The target was a nucleotide modification associated domain-containing protein from Bacillales. Its site was built mostly from helices and loops, where arginines and small polar side chains lay among a few leucines.

Target sequence: MKNLLIKYISRGDNHVDPNFTFLTYGDSGSRASQISNTVEPGSYVFFHTSFDRKAYITAYFYVEKILNKNDNSAEIRTLNTDSKVDDVIILGSRERSKILTSPLPFDRTLAGQLTSLKIAEDRFKGNLTELQVISNSTRSHRRLSNTDTDFLLKQCLNRG

The starting design was a 93-residue minibinder that met this site with its first two helices and the loop between them: MSTKEKVEKYFEKVANLFFEIQDENKDASLIAKYQEPYDKLADKLASKKMKDKKILKNLKKLYKHLEKDVKIIKAGGGVSSASSLSDLDLDEN

In silico complex, binder last:
Amino acid sequence: MKNLLIKYISRGDNHVDPNFTFLTYGDSGSRASQISNTVEPGSYVFFHTSFDRKAYITAYFYVEKILNKNDNSAEIRTLNTDSKVDDVIILGSRERSKILTSPLPFDRTLAGQLTSLKIAEDRFKGNLTELQVISNSTRSHRRLSNTDTDFLLKQCLNRG
Amino acid sequence: MSTKEKVEKYFEKVANLFFEIQDENKDASLIAKYQEPYDKLADKLASKKMKDKKILKNLKKLYKHLEKDVKIIKAGGGVSSASSLSDLDLDEN
């Protein structure tokens, strides 16, 4: 599996990552290693966050390039985004990436349809809220199967 | 680092192990085994029904058990050799 689902927090006033204007996303430490070991040019990376107590898919990158701090320092220095301080940076294709002006709800229904996430249905029947179940299942990066990726691409049609 | 910050860090450390086995666990039984106590600890943090230090102690134990099982699976072992979770104290007091 070469595609990822990535959770981000939209509340870092001093650090904008992912950057949806320049189509960059950076990570460090073990999360950077997960990207380096999984993602390649031609991969899809889907981003999700929460607002108003609900989770949403808000964008995806078609990965054009992956920069490593140790090998690509000259190109990294030309970046005008906060991700340039990270160990690994993903660059999204401007032509094949999509920023959703109508975010896709990442709810119990979508969670069940994304079978590579292995979110058991009975977890939604307990004391945790829908957002809490999804957040607890996606605290780290998650791999997406090709089937789930194709499904998400279809669900993102006409949303941005 | 505060205890609350350590708790959040350990939730992430466990989640990183879930990432490691995502391709390896074909019947999802290993994920289900660890996801249940993980969810219970997350609920107790959100509801404030358990002290942060106790949540952290349980998360460290959960991490240690999961790390061992991940090593066994990556070495080609079976889930039936997995460690017991009986040393977790999920009682609220």

All structures and effects on binding were computed, not measured. Each step made substitutions in the incumbent, the best binder so far, and they were carried forward only if the variant displaced it.

The first step was Phe19→Lys, in helix 1. The phenylalanine lay against target Leu4, Gln34, His141, Arg142 and Arg143, and its backbone hydrogen-bonded to Arg143. The predicted effect was strongly negative. The variant could not be placed reliably, probably because a broad ring had given way to a flexible, positive side chain beside arginines.

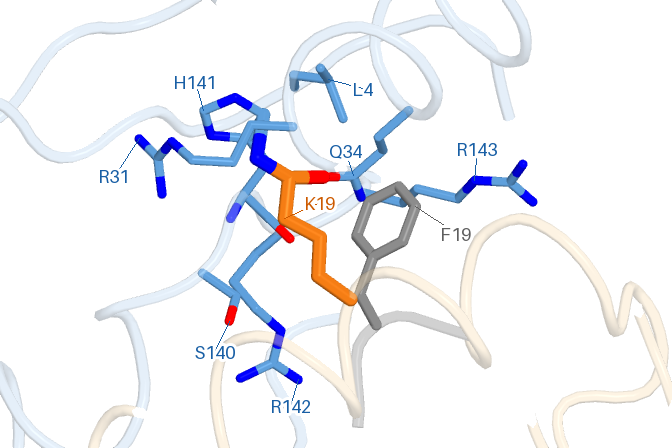
Phe19→Lys, with the old side chain gray, the new one orange, and target residues including Leu4, Gln34 and Arg143 blue. Throughout, dashed lines are the polar contacts of just the one model drawn; the text goes by what most predictions agree on, which may be fewer bonds.

Next came Ala15→Asp in helix 1 and Asp23→Tyr in the loop. The alanine rested on target Arg139 and Ser140, while the aspartate touched target Met1 and formed a salt bridge with Arg143. By the model, this variant was much less likely to bind. No dependable complex emerged; crowding at position 15 or loss of the salt bridge could have been responsible.

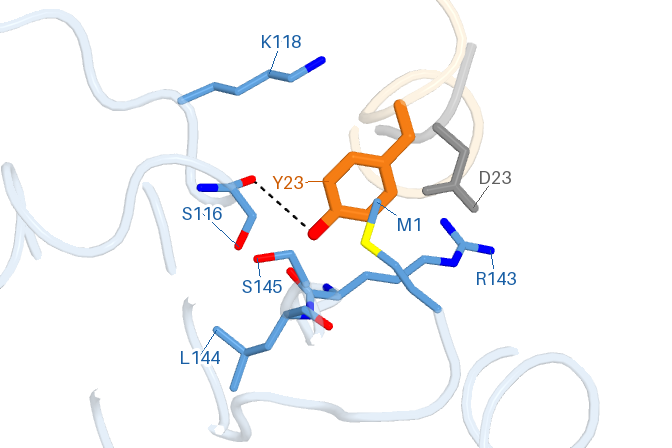
Asp23→Tyr near target Met1, Lys118 and Arg143.

Gln35→His and Asp39→Glu altered helix 2. Both original residues met target Arg123, the aspartate through a salt bridge, and the aspartate also touched target Leu128. The pair had a large negative predicted effect. The binder adopted another pose, with His35 hydrogen-bonded to target Arg11 and Glu39 paired with target Arg31. Keeping the charge was apparently not enough to keep the helix in place.

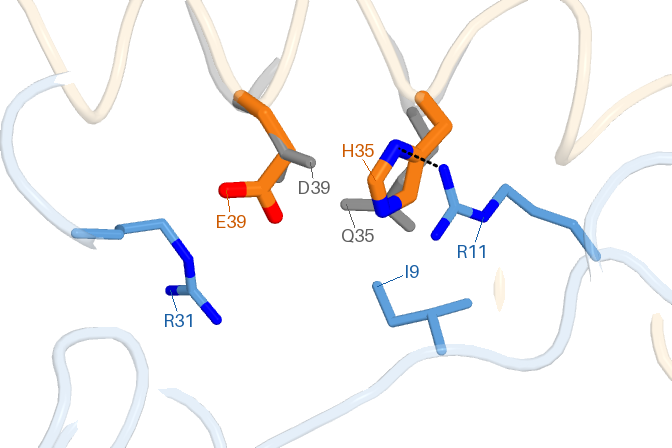
Gln35→His and Asp39→Glu, superposed beside target Ile9, Arg11 and Arg31.

The fourth step combined Phe11→Trp in helix 1 with Ile31→Glu in helix 2. The phenylalanine leaned on target Arg139, and the isoleucine grazed target Lys118. The predicted effect was negative. Trp11 still met Arg139 and Glu31 gained a salt bridge to Lys118, but the binder shifted: its Glu12 found new partners, while its Ala15 left target Arg139 and Ser140 and its Asn16 lost a hydrogen bond to Ser140. The gains seemingly did not repay the displacement of helix 1.

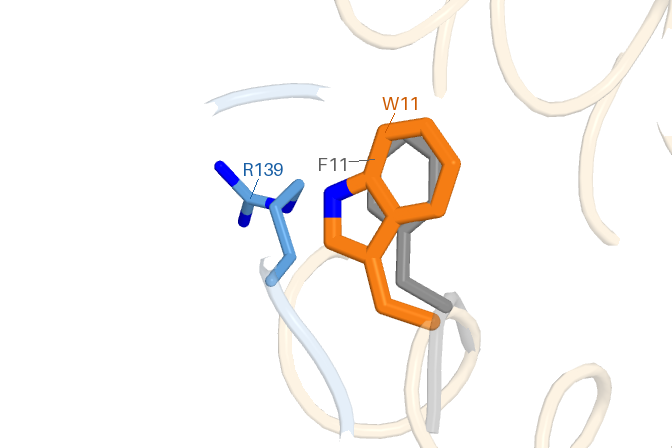
Phe11→Trp, superposed beside target Arg139.

Gln35→Trp and Asp39→Ser returned to the helix 2 residues that met target Arg123. Binding became far less likely in the model. The binder slid, leaving Trp35 against target Ile9 and Arg11 and Ser39 just within reach of target Arg31. Serine could not replace the salt bridge, and the bulky indole may have favored a different surface.

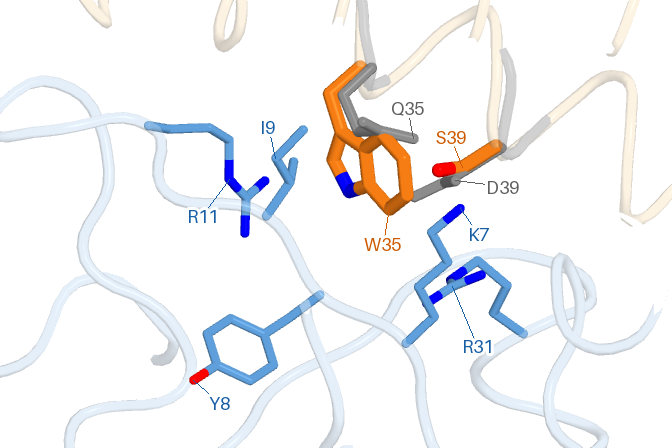
Gln35→Trp and Asp39→Ser, superposed near target Ile9, Arg11 and Arg31.

Ala15→Ser and Ala46→Phe replaced one alanine lying against target Arg139 and Ser140 and another, in helix 2, that scarcely reached target Gln132. The predicted effect was positive, and the variant became the incumbent. Ser15 hydrogen-bonded to target Ser140 and Arg142, while Phe46 settled against Gln132. A small hydroxyl plausibly suited the polar loop and a ring filled spare room, though their contributions could not be separated.

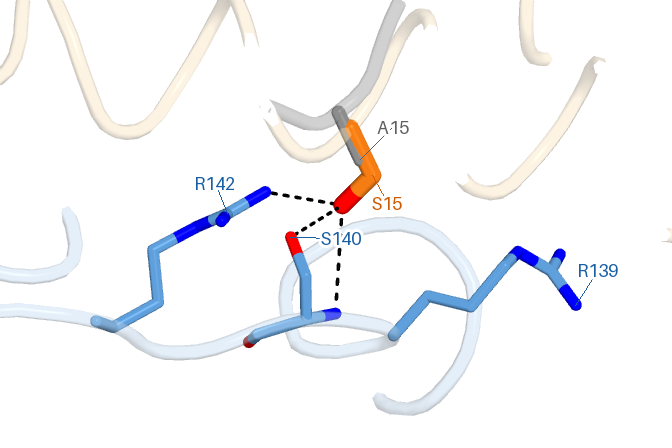
Ala15→Ser with target Arg139, Ser140 and Arg142.

The seventh step paired Asn16→Tyr in helix 1 with Ala42→Leu in helix 2. The asparagine hydrogen-bonded to target Ser30 and Ser140, and the alanine brushed target Asn136. The model made this variant much less likely to bind. Tyr16 lay against target Ser30 and Gln34 without the former side-chain hydrogen bonds. Leu42 met Asn136, but binder Tyr38 lost its hold on that residue and on target Arg139. Added bulk seemed a poor exchange for polar contacts.

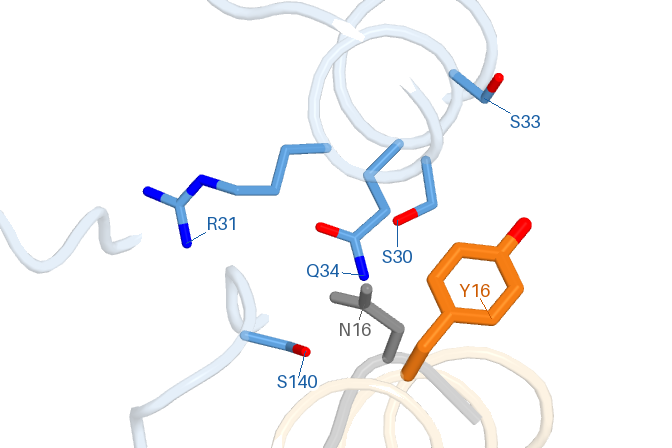
Asn16→Tyr among target Ser30, Gln34 and Ser140.

Ser15→Asp and Phe19→Val changed the hydroxyl bonded to target Ser140 and Arg142 and the ring seated among target Leu4, Gln34 and His141 to Arg143. A strongly negative predicted effect followed. The model found no convincing placement. Valine was probably too small to stand in for the ring, and aspartate could not donate a hydrogen bond as the hydroxyl could.

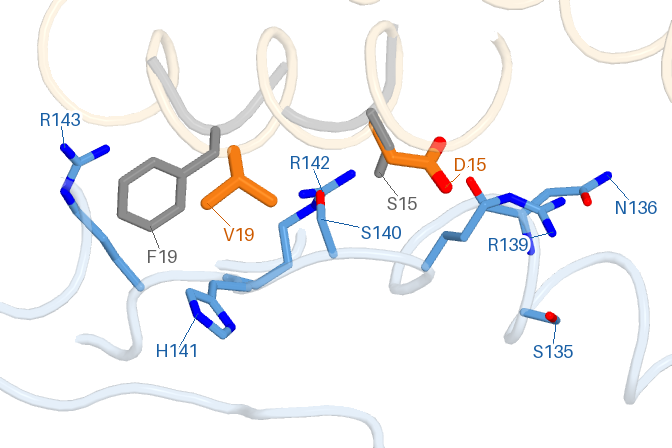
Ser15→Asp and Phe19→Val, overlaid near target Ser140, His141, Arg142 and Arg143.

Asp27→Tyr was made alone, early in helix 2, where the aspartate had no lasting contact with the target. The variant was far less likely to bind, by the model. Tyrosine found no steady partner either, yet the binder took a different pose. Local contacts did not explain the result.

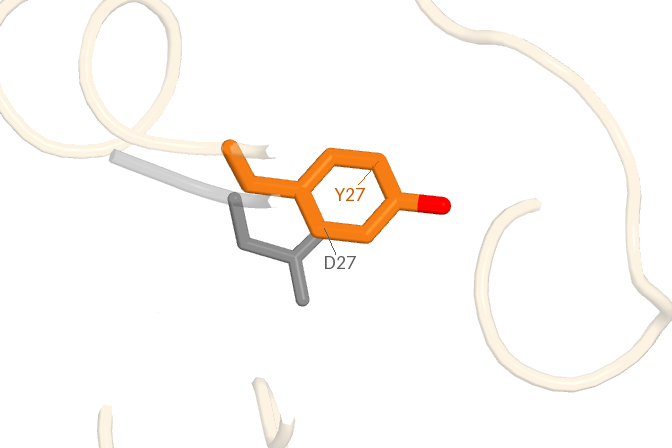
Asp27→Tyr in superposition, with no target residue close enough to draw.

The tenth step joined Ser15→Asp to Phe19→Glu, replacing the serine and ring that both engaged the target loop around Arg142. The predicted effect was large and negative. No reliable complex formed in the model, suggesting that acids facing an arginine-rich loop could not make up for lost shape and hydrogen bonding.

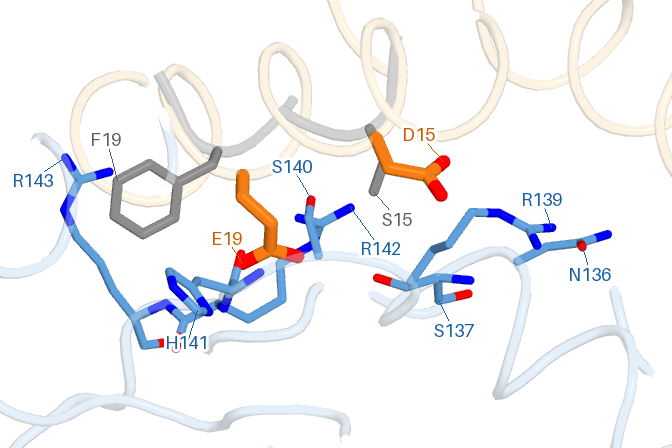
Ser15→Asp and Phe19→Glu, overlaid near target Arg139, Ser140, Arg142 and Arg143.

Glu36→Asp in helix 2 and Asn93→Asp at the C-terminus involved residues with no consistent target partner. By the model, the variant was more likely to bind, and both substitutions were kept. Asp93 still had no steady contact, and Asp36 sat near the like charge of target Asp122, so these contacts offered no explanation for the gain.

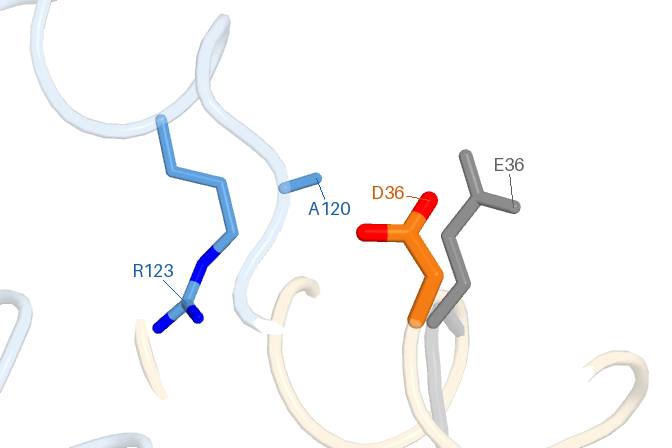
Glu36→Asp, superposed near target Ala120 and Arg123.

Gln22→Glu altered a loop residue that, in this incumbent, hydrogen-bonded to the backbone of target Asn37. Its predicted effect was sharply negative. In a different pose, Glu22 formed salt bridges with target Lys7 and Arg139 and touched Ile9. Glutamate has nearly the shape of glutamine, so the likely cause was the added charge or the loss of the amide's hydrogen-bond donor.

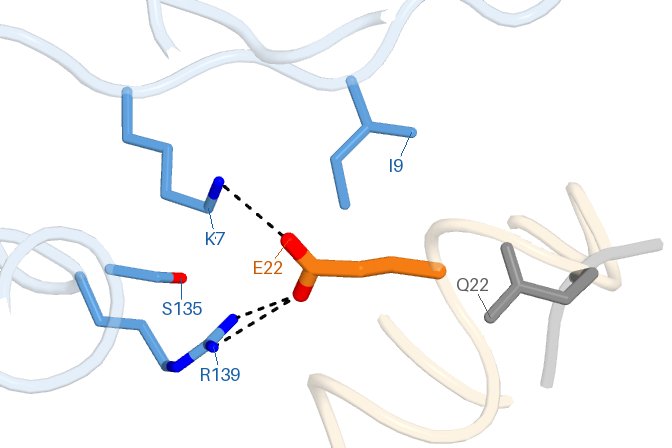
Gln22→Glu, superposed beside target Lys7, Ile9 and Arg139.

Gln22→Glu was then combined with Asp27→Tyr. The glutamine held the backbone of target Asn37, and the aspartate by now formed a salt bridge with target Arg143. Modelled binding was much less likely. The variant had no trustworthy pose, but since Glu22 had been damaging alone, little could be inferred about the tyrosine.

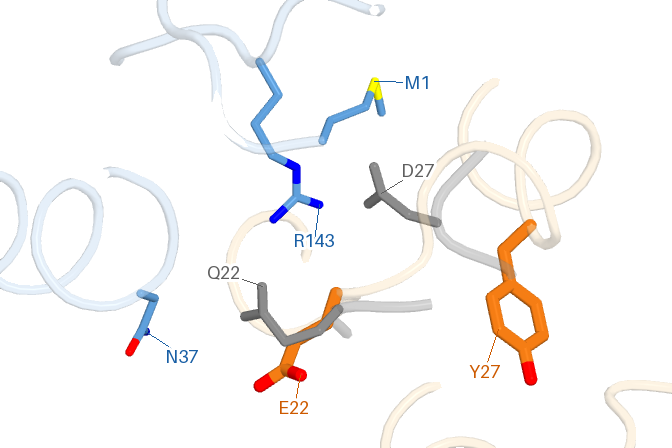
Gln22→Glu and Asp27→Tyr, overlaid near target Met1, Asn37 and Arg143.

Asn16→Leu and Tyr38→Ile followed. The asparagine now hydrogen-bonded to target Gln34, while the tyrosine, in helix 2, only skimmed target Arg139 and Ser140. Together they had a strongly negative predicted effect, and the binder's placement became uncertain. Leucine, like tyrosine earlier, removed the amide at position 16, which hinted at a need for that group, although neither substitution was tested alone.

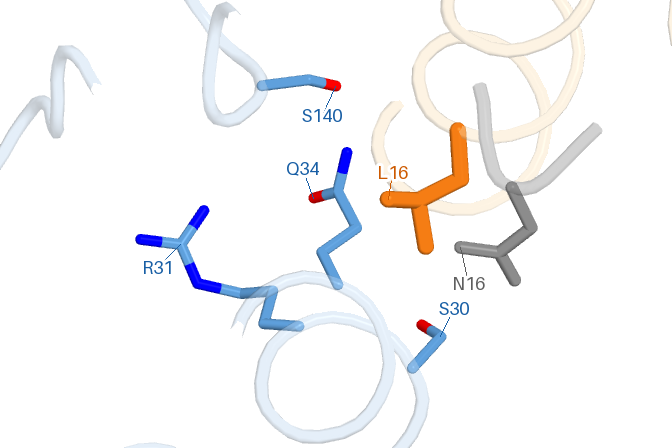
Asn16→Leu with target Ser30, Arg31, Gln34 and Ser140.

The fifteenth step made Glu8→Lys in helix 1 and Asp39→Glu in helix 2. The original acids formed salt bridges with target Arg139 and Arg123, respectively. The model rated the variant far less likely to bind and gave it no credible pose. Lys8 would probably have repelled Arg139, and the longer acid at position 39 may have fitted Arg123 poorly.

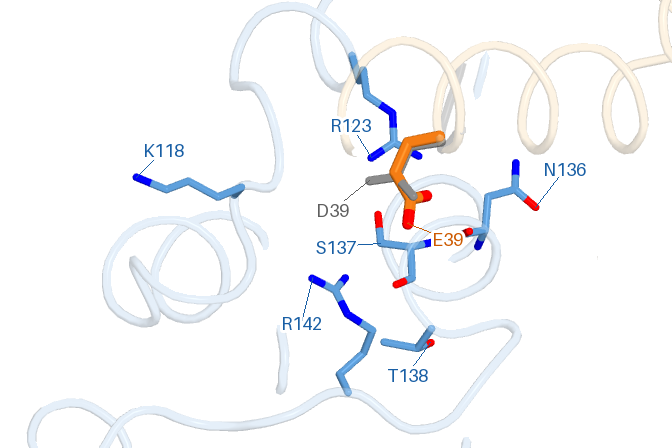
Asp39→Glu, overlaid near target Arg123, Asn136 and Ser137.

Tyr38→Phe and Ser47→Asp changed light contacts along helix 2, the former with target Arg139 and Ser140, the latter with target Leu128. The predicted effect was heavily negative. No clear binding mode remained. Losing the tyrosine hydroxyl or putting a charge beside leucine may have mattered, but such faint contacts did not account for so large a change.

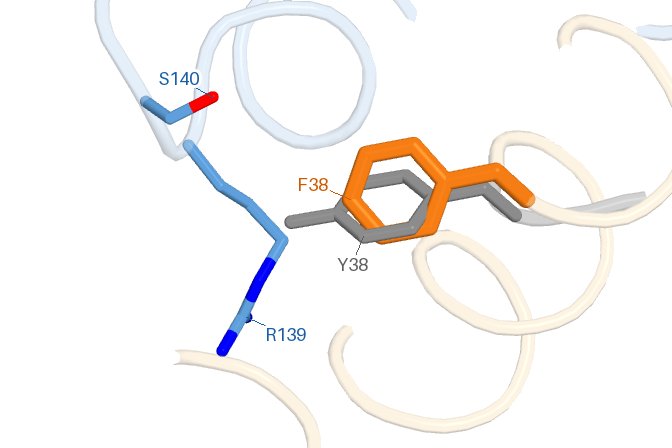
Tyr38→Phe, overlaid beside target Arg139 and Ser140.

Val14→Ile and Phe18→Met both lay in helix 1. The valine had no stable target contact, and the phenylalanine bonded to target Arg143 only through its backbone. The predicted effect was positive, making this the incumbent. Met18 kept the backbone bond and Ile14 stayed out of the interface, while binder Asn16, Asp27 and Gln35 gained packing against target Ser30, Arg143 and Lys118, respectively. Repacking within the binder may have seated its helices better.

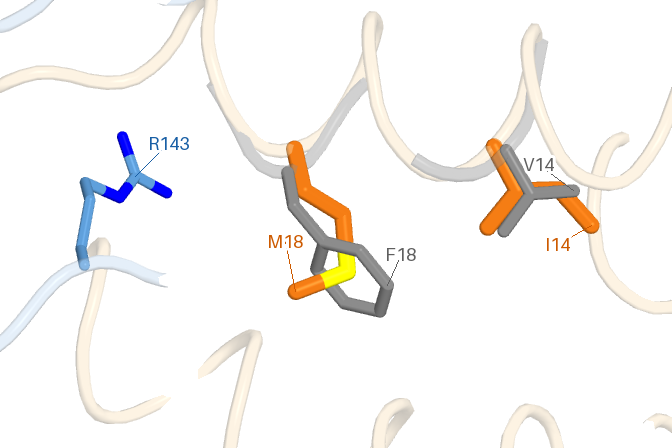
Val14→Ile and Phe18→Met with target Arg143.

Asp27→Tyr was tried in this background, where the aspartate touched target Met1 and Arg143 and formed a salt bridge with the latter. The variant was more likely to bind, by the model, and replaced the incumbent. Tyr27 lay against both residues, although the salt bridge and the backbone bond from binder Met18 were gone. An aromatic ring can pack well against methionine and arginine. The same substitution had found no partner in the ninth step, so its value probably depended on position 27 already lying against the target.

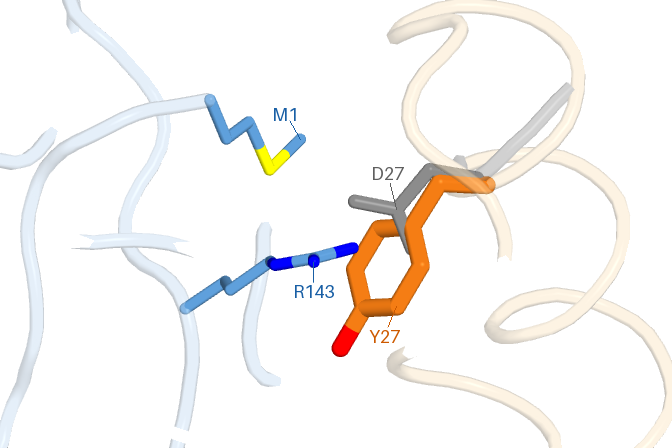
Asp27→Tyr with target Met1 and Arg143.

This last incumbent was the best design overall and was predicted to be far more likely to bind than the start. It carried Val14→Ile, Ala15→Ser, Phe18→Met, Asp27→Tyr, Glu36→Asp, Ala46→Phe and Asn93→Asp.

Final sequence: MSTKEKVEKYFEKISNLMFEIQDENKYASLIAKYQDPYDKLADKLFSKKMKDKKILKNLKKLYKHLEKDVKIIKAGGGVSSASSLSDLDLDED

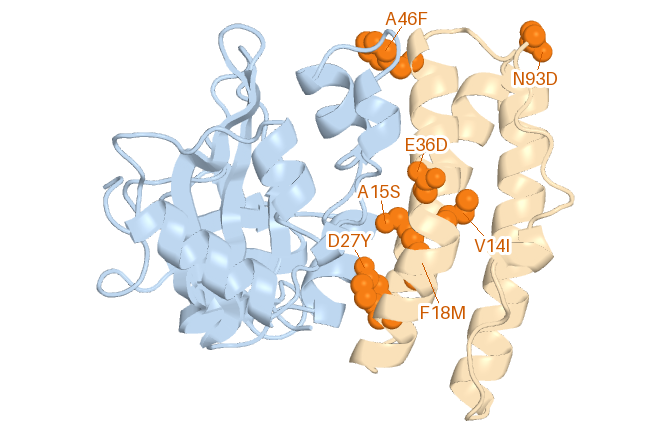
The whole final complex, with the target pale blue, the binder pale orange, and side chains that differ from the start as orange spheres.

On binder helix 1, the predictions favored an aromatic ring at position 19, seated among target Leu4, Gln34, His141 and Arg143, and small, neutral hydrogen-bonding groups at 15 and 16 near target Gln34 and Ser140. An acid at 8 and phenylalanine at 11 met target Arg139. In the loop, they favored a neutral amide at 22 for the backbone of target Asn37. On helix 2, they favored tyrosine at 27 once it could reach target Met1 and Arg143, glutamine at 35, aspartate at 39 for target Arg123, and a ring at 46 against target Leu128 and Gln132. Binder Lys40 and Asp43 added salt bridges to target Asp122 and Arg123.

Only positions 19, 22 and 27 were tested singly, so the other preferences were less certain. The predictions disfavored variants that removed the ring at 19, put an acid at 15 or 22, enlarged 16, reversed the charge at 8, or replaced Tyr38 or Asp39. Although the site was rich in arginine, they generally favored side chains that fitted the existing pose over new salt bridges that came with moving the binder.